Side-chain swaps in an antibody Fv against a Streptomyces response regulator

The target was a Streptomyces response regulator transcription factor, possibly just one domain of it: MRELSAREREIAHLVGRGLTNKEIGKELFVSSKTVEQHLSHVYEKLALTNRRELRDHVQRGILTQGN

The starting Fv had these heavy and light chains: VH: EVQLVQSGAEVKKPGDSLKISCKGSGYTFTDYSIGWVRQKPGKGLEWMGIINAETGRKRYSPSSLGQVSISVDKSISTAYLQWSSLKASDTAMYYCARPFRDDDDDPQDMVFDYWGQGTLVTVSS VL: QSVLTQPPSVSAAPGQKVTISCSGSNSNIGYNPVSWYQQLPETAPKLLIYEDKKLSSGIPDRFSGSKSGTSATLGITGLQTGDEADYYCGTWDDDIVGIVFGTGTKVTVL

Predicted starting complex, target first:
Amino acid sequence: MRELSAREREIAHLVGRGLTNKEIGKELFVSSKTVEQHLSHVYEKLALTNRRELRDHVQRGILTQGN
Amino acid sequence: EVQLVQSGAEVKKPGDSLKISCKGSGYTFTDYSIGWVRQKPGKGLEWMGIINAETGRKRYSPSSLGQVSISVDKSISTAYLQWSSLKASDTAMYYCARPFRDDDDDPQDMVFDYWGQGTLVTVSS
Amino acid sequence: QSVLTQPPSVSAAPGQKVTISCSGSNSNIGYNPVSWYQQLPETAPKLLIYEDKKLSSGIPDRFSGSKSGTSATLGITGLQTGDEADYYCGTWDDDIVGIVFGTGTKVTVL
Repeated sequence: MRELSAREREIAHLVGRGLTNKEIGKELFVSSKTVEQHLSHVYEKLALTNRRELRDHVQRGILTQGN
Repeated sequence: EVQLVQSGAEVKKPGDSLKISCKGSGYTFTDYSIGWVRQKPGKGLEWMGIINAETGRKRYSPSSLGQVSISVDKSISTAYLQWSSLKASDTAMYYCARPFRDDDDDPQDMVFDYWGQGTLVTVSS
Repeated sequence: QSVLTQPPSVSAAPGQKVTISCSGSNSNIGYNPVSWYQQLPETAPKLLIYEDKKLSSGIPDRFSGSKSGTSATLGITGLQTGDEADYYCGTWDDDIVGIVFGTGTKVTVL
């Protein structure tokens, strides 16, 4: 499994909490466009296809173990 | 007109405390974050941190975390940068800056389109 | 570390073109929008370019920005004595989770 950057981990955890791209952007001081671009990289790195799969992935605790 | 007006220059000794200020005007202060950038003598720009003026949520650079405190008082549209114990290596020009915001209602990246005039802090024995 | 590398200085005659490179990595320039700042002597920085190539309000189109891979470039055409300044690139770094600036480039007009 390819390693997420620190930013990508933050975005992934906030997706797991159910935040929208706009809400994530406000939390992390970035635009929602930047959030979406990072999510595309997260999906590729984790071999996921969409936001629901990412939320399920995070909620199973896999990201907290993947340092 | 958007303005960020900073407090005046400071001459301090190692161990002194200090709180410098940045007052925003000409815009709704709580709609924007305030970032802090330092520039040591003869050196380039170094980002220190950013604070959401409405919520007080903040983020520090690794080098600033635990070294300074960023805060706001939104009732007077003012952001602060504060040290409990200055070091000689804190000698620098300190700028506050406001992130760029497009006409959209989206969050903004940390791209600074308005800057304060700077506060020179000199720390020496 | 997470430092954006720029040439220390560039120079050219009035009316000529200079370019300033900014070299980084995927975690910063590669994945994040790049901005450029001008710092005239003894003044605060001024935003020139944001989102890689967009001009900030009031900036003449003699200034241009571009990005390829993990490198960004600022171009200044029609060089004027008023362009003598330090220039910094800046972008977000996903690993630091914060802003990083370039090392700075001094432009001298000959």

The site took in a helical stretch around target Ala6, Arg7 and Glu10, helical residues from Lys22 to Leu28, a loop of Phe29, Val30 and Ser31, and a helix running from Ser32 through His41. Antibody residues are labelled heavy or light and numbered sequentially along each chain, while residues without a chain label belong to the target. All structures here, and all gains, losses and ties, were computed rather than measured. Each trial was compared with the reference, meaning the best design up to that point.

The first trial swapped heavy Asp106 to Ser, and the variant ranked worse. The aspartate, in CDR-H3, had hydrogen-bonded to Ser32, whereas the serine variant could not be placed reliably on the target. Serine can hydrogen-bond too, so its shorter reach or lack of charge may have been the problem.

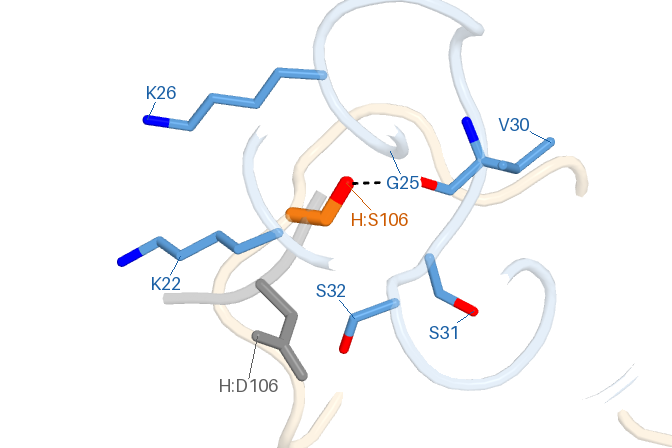
Heavy Asp106 to Ser near Lys22, Ser31 and Ser32, with the old side chain in gray, the new one in orange and target residues in blue. Only one of the repeated predictions is pictured each time, with dashes for its possible hydrogen bonds; the text counts only contacts that most of the models share.

Swapping heavy Asn52 to Asp was predicted to strengthen binding. Both side chains lay against Phe29 from CDR-H2, but nearby heavy Arg57 gained a hydrogen bond to the Lys26 backbone. Aspartate has nearly the same shape as asparagine, so it plausibly preserved the fit while its charge helped position the arginine. This variant became the reference.

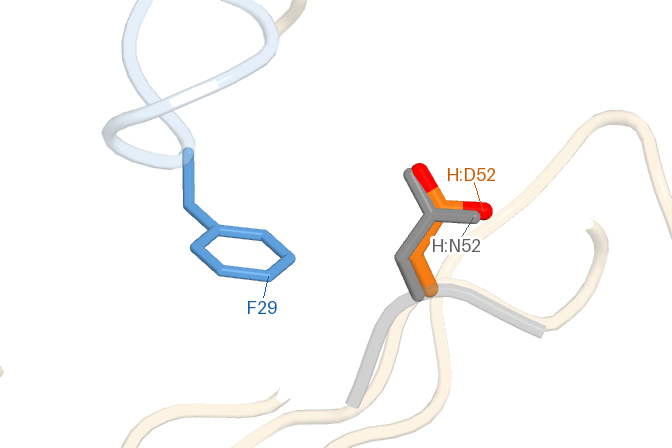
Heavy Asn52 to Asp beside Phe29.

With heavy Ser33 to Phe, the modelled interaction got weaker. The small CDR-H1 serine had sat against Phe29, and the variant had no dependable bound arrangement. Pairing aromatic rings can be favorable, but here the new ring probably took up space that the target's own needed.

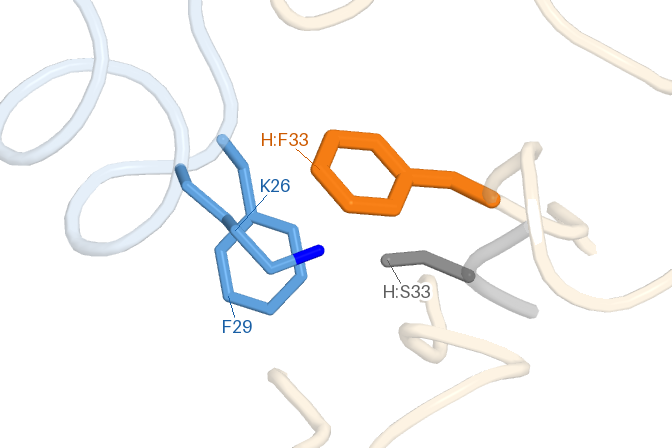
Heavy Ser33 to Phe with Lys26 and Phe29.

The next trial combined heavy Ser33 to Thr with heavy Ile50 to Asn, and it ranked far worse. Both original residues had touched Phe29, and how the variant would sit was left uncertain. Putting a polar amide in place of a hydrophobic side chain next to that ring is a plausible cause, although the threonine's extra methyl group could also have contributed.

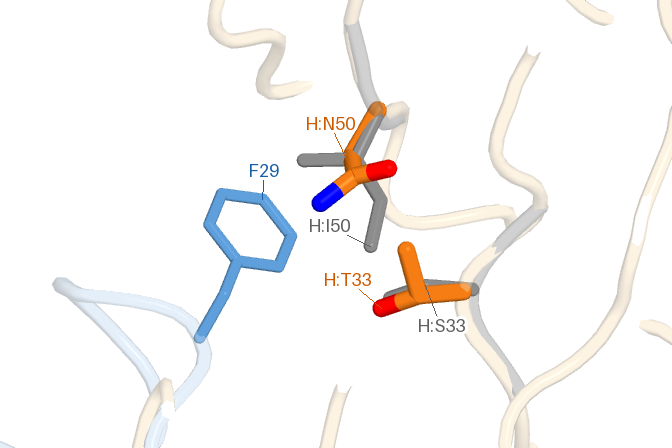
Heavy Ser33 to Thr and heavy Ile50 to Asn around Phe29, with the variant laid onto the earlier design's pose.

Predicted affinity decreased when heavy Pro107 was swapped to Ile. The proline had rested on Lys22, Gly25 and Lys26, and no convincing placement emerged with isoleucine. Glycine leaves the helix surface open to close approach, which may have suited a compact residue better than a bulkier hydrocarbon.

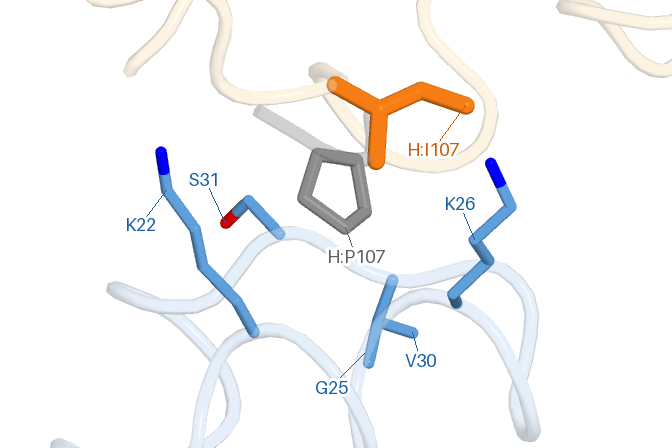
Heavy Pro107 to Ile facing Lys22, Gly25 and Lys26.

Heavy Ile50 to Tyr, tried alone, made the modelled interaction much weaker. The isoleucine had lain against Phe29, while the tyrosine variant found no well-defined position on the target. Taken with the asparagine variant, this suggests that the spot needed a medium-sized nonpolar side chain.

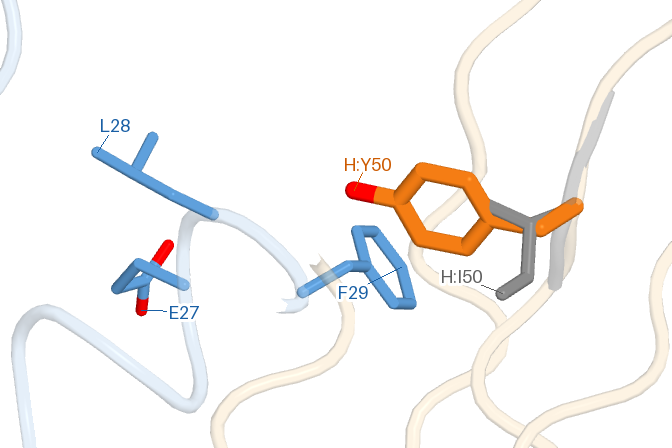
Heavy Ile50 to Tyr near Glu27, Leu28 and Phe29, with the variant laid onto the earlier design's pose.

The swap of heavy Arg57 to Ile was predicted to weaken binding. Arginine had formed a salt bridge with Glu27, hydrogen-bonded to the backbones of Lys26 and Glu27, and leaned on Glu27 and Phe29. The variant's placement was unreliable, perhaps because an isoleucine side chain can supply neither the charge nor the hydrogen bonds.

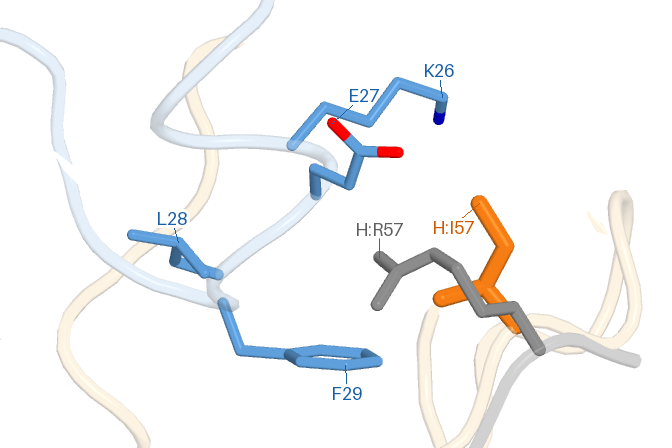
Heavy Arg57 to Ile alongside Lys26, Glu27 and Phe29.

Heavy Asp106 to Glu and light Trp92 to Phe went in together, and predicted affinity increased greatly. The glutamate kept the hydrogen bond to Ser32, the phenylalanine in CDR-L3 lay against Arg7 as the tryptophan had, and heavy Asp109 picked up packing against Ser31. A longer acid or a smaller ring might have let the loops settle better, but such similar contacts hardly explain the size of the gain. Neither swap can be credited alone, and both were carried into the new reference.

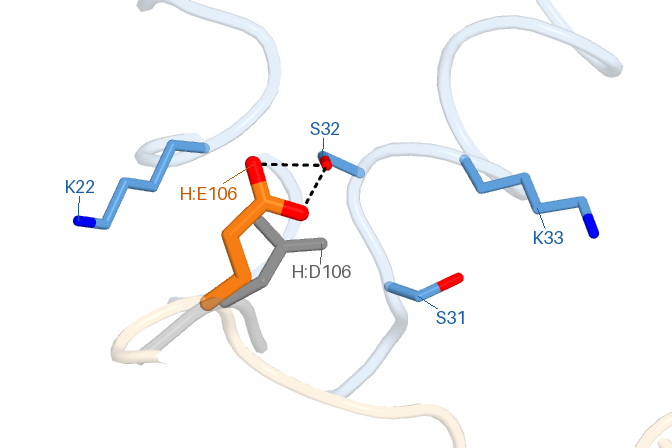
Heavy Asp106 to Glu near Lys22, Ser31, Ser32 and Lys33.

Heavy Pro99 to Gln ranked about the same as the reference. The proline had made no lasting contact with the target, whereas the glutamine hydrogen-bonded to the Phe29 backbone, as did the backbone of heavy Met110. Meanwhile, heavy Pro107 lost its packing against Lys22, Gly25 and Lys26. Gains in one part of CDR-H3 seem to have been offset in another, and the swap was not kept.

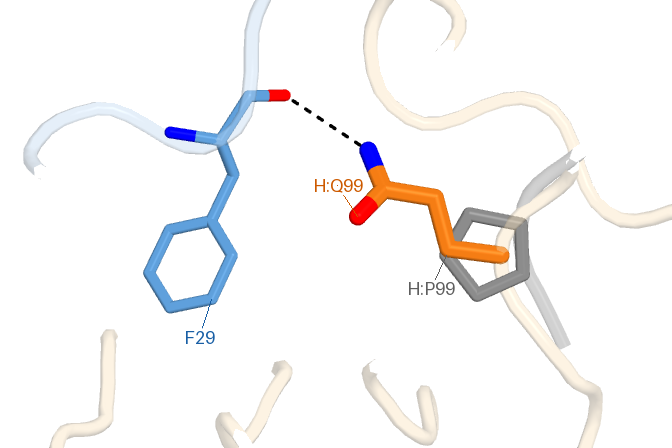
Heavy Pro99 to Gln next to Phe29.

The modelled interaction got stronger with light Val97 to Leu. Valine had touched only Ala6, but leucine also reached Arg7 and Glu10, and light Asp94 gained a backbone-to-backbone hydrogen bond with Ala6. Charged residues have nonpolar stems, and the longer side chain probably covered these while helping to seat CDR-L3 on the helix. The leucine joined the reference.

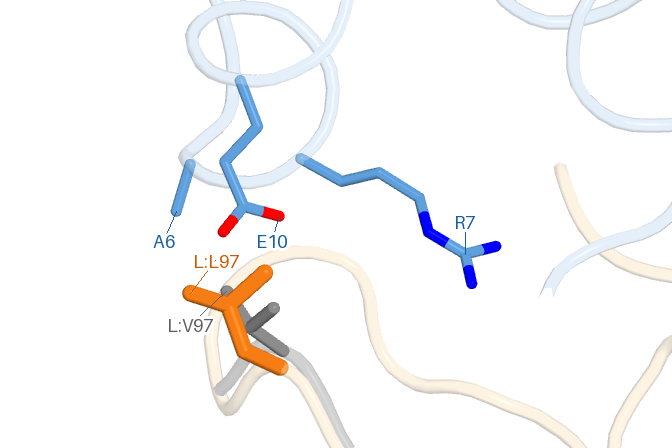
Light Val97 to Leu against Ala6, Arg7 and Glu10.

At the same position, light Leu97 to Phe ranked far worse. The ring still touched Arg7 and Glu10 and reached Leu28, but the contact with Ala6 disappeared. Heavy Asp52 also gained a salt bridge with Lys26, which did not make up the difference. Phenylalanine was probably too large or too rigid to fit where leucine had.

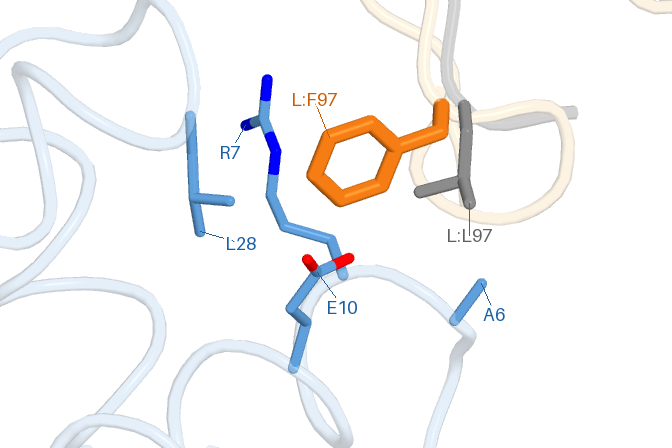
Light Leu97 to Phe among Ala6, Arg7, Glu10 and Leu28.

Pairing heavy Arg57 to Thr with light Asp94 to Thr caused a large decrease in predicted affinity. In this reference, the arginine simply lay against Glu27. The aspartate had a salt bridge with Arg7, a hydrogen bond to His38, packing against both, and backbone hydrogen bonds with Ala6 and Arg7. The variant gave no trustworthy complex. Losing the acid may well have hurt, but replacing heavy Arg57 had already been costly by itself, so the blame cannot be assigned.

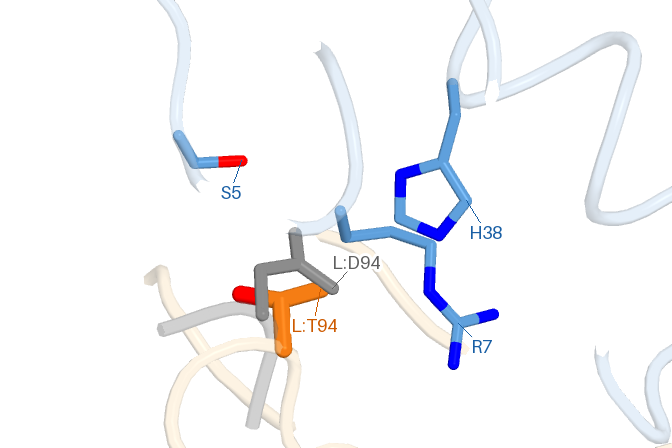
Light Asp94 to Thr near Ser5, Arg7 and His38.

Heavy Gly56 to Ser left predicted affinity essentially unchanged. Neither residue made steady contact with the target, so this part of CDR-H2 apparently had room for a small side chain but nothing to gain from it. The reference kept its glycine.

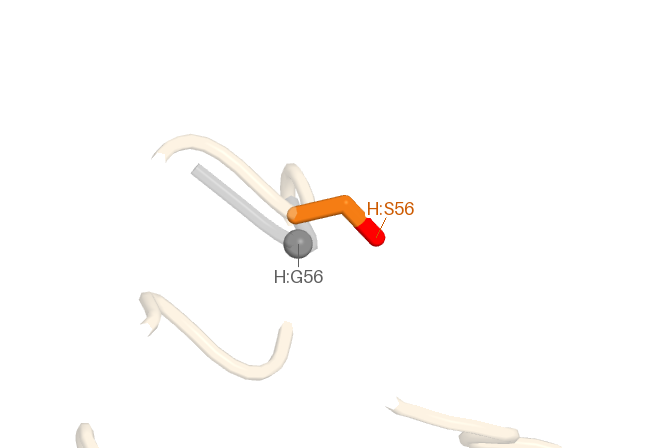
Heavy Gly56 to Ser, with no target residue close enough to draw.

The ranking also held level for heavy Glu54 to Asp. This swap shortened a side chain while keeping its charge, and neither acid consistently engaged the target. It was not carried forward.

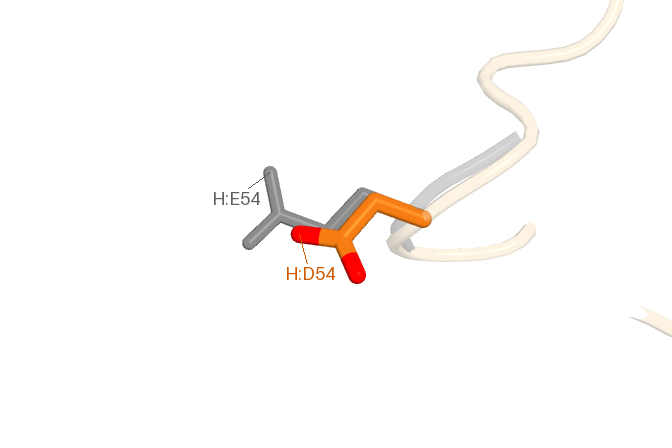
Heavy Glu54 to Asp, with no target residue within drawing range.

With light Phe92 to Glu, the modelled interaction was about as strong as before. Ring packing against Arg7 gave way to a salt bridge with it and a contact with Val30. Elsewhere, light Asn32 lost its hydrogen bond to Arg7, and heavy Pro107 lost touch with Lys22. Arginine can pair with either an aromatic face or a carboxylate, and the exchange appears to have been even. Phenylalanine stayed.

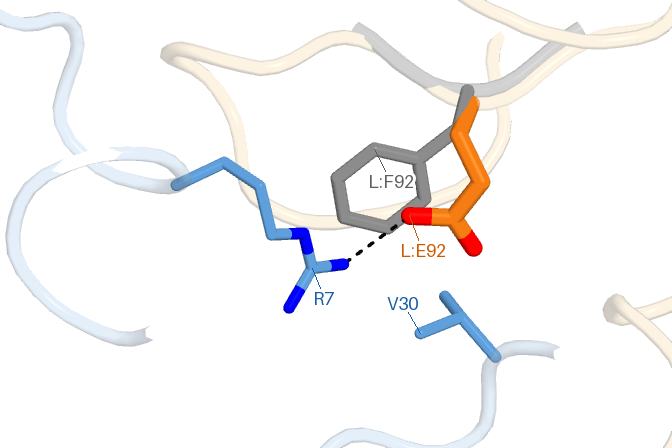
Light Phe92 to Glu beside Arg7 and Val30.

Light Glu51 to Asp made no appreciable difference to predicted binding. Both acids formed a salt bridge from CDR-L2 to Lys33, whose flexible side chain could presumably adjust to either length. The reference was left as it was.

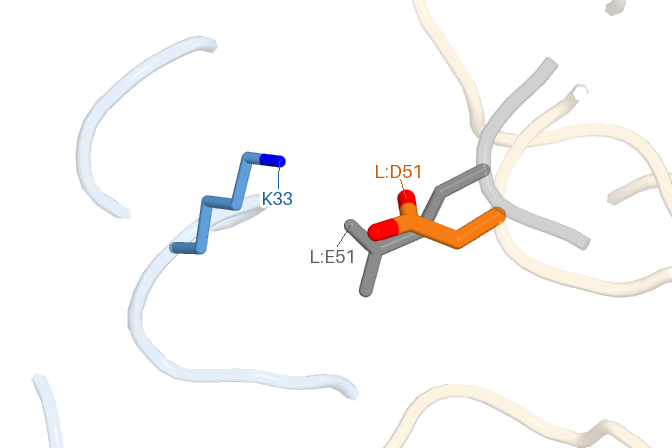
Light Glu51 to Asp opposite Lys33.

Swapping heavy Pro107 to Thr gave a design that ranked about even with the reference. Threonine kept the packing against Lys22, Gly25 and Ser31, gave up Lys26, and hydrogen-bonded to the Ser32 backbone. Heavy Gln108 gained a backbone hydrogen bond with Ser31, and heavy Arg59 came against Phe29 while heavy Met110 left it. The proline ring was therefore dispensable here, although it was retained. Threonine's smaller size and hydroxyl may explain why it fared better than isoleucine, which was tried in an earlier reference.

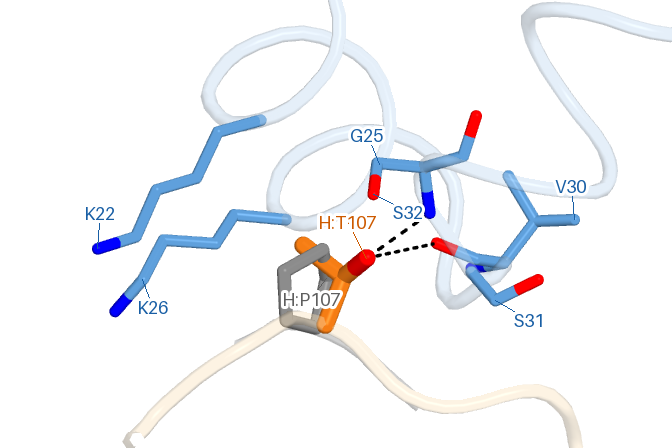
Heavy Pro107 to Thr near Lys22, Gly25, Lys26, Ser31 and Ser32.

The best design overall carried heavy Asn52 to Asp, heavy Asp106 to Glu, light Trp92 to Phe and light Val97 to Leu. It ranked far better than the start, and its interface was predicted with confidence. Its sequences were: VH: EVQLVQSGAEVKKPGDSLKISCKGSGYTFTDYSIGWVRQKPGKGLEWMGIIDAETGRKRYSPSSLGQVSISVDKSISTAYLQWSSLKASDTAMYYCARPFRDDDDEPQDMVFDYWGQGTLVTVSS VL: QSVLTQPPSVSAAPGQKVTISCSGSNSNIGYNPVSWYQQLPETAPKLLIYEDKKLSSGIPDRFSGSKSGTSATLGITGLQTGDEADYYCGTFDDDILGIVFGTGTKVTVL

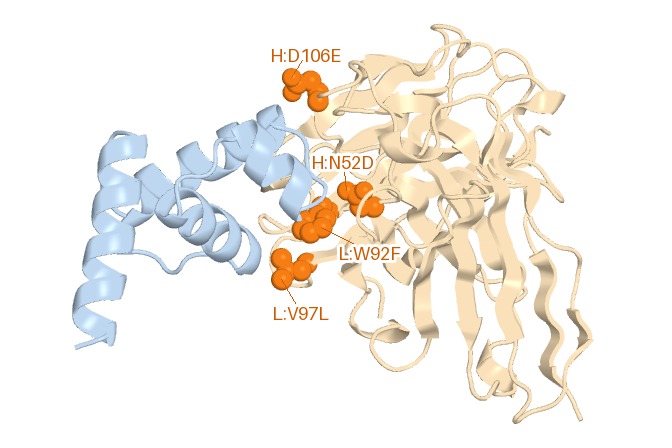
The final complex, with the target in pale blue, the binder in pale orange and side chains that differ from the start as orange spheres.

The predictions favored a close fit around Phe29, with small heavy Ser33, aliphatic heavy Ile50 and heavy Asp52, and with heavy Arg57 kept beside Glu27. They favored a compact proline or threonine at heavy 107, over Gly25. An acid seemed preferable at heavy 106, though the glutamate showed no steady target contact in the final model. Heavy Asp109 at Ser31 and Thr34, heavy Arg59 at Glu10 and heavy Met110 at Phe29 also carried the modelled interface, but were never varied.

On the light chain, the predictions favored leucine at 97 against Ala6, Arg7 and Glu10. They accepted phenylalanine or glutamate at 92 beside Arg7, and either acid at 51 opposite Lys33. Light Asp94 looked worth keeping for its contacts with Arg7 and His38, though it was never swapped alone. They argued against aromatic bulk at heavy 33, heavy 50 and light 97, isoleucine at heavy 57 or 107, and serine at heavy 106. New hydrogen bonds or salt bridges brought no predicted gain when existing packing was lost along the way.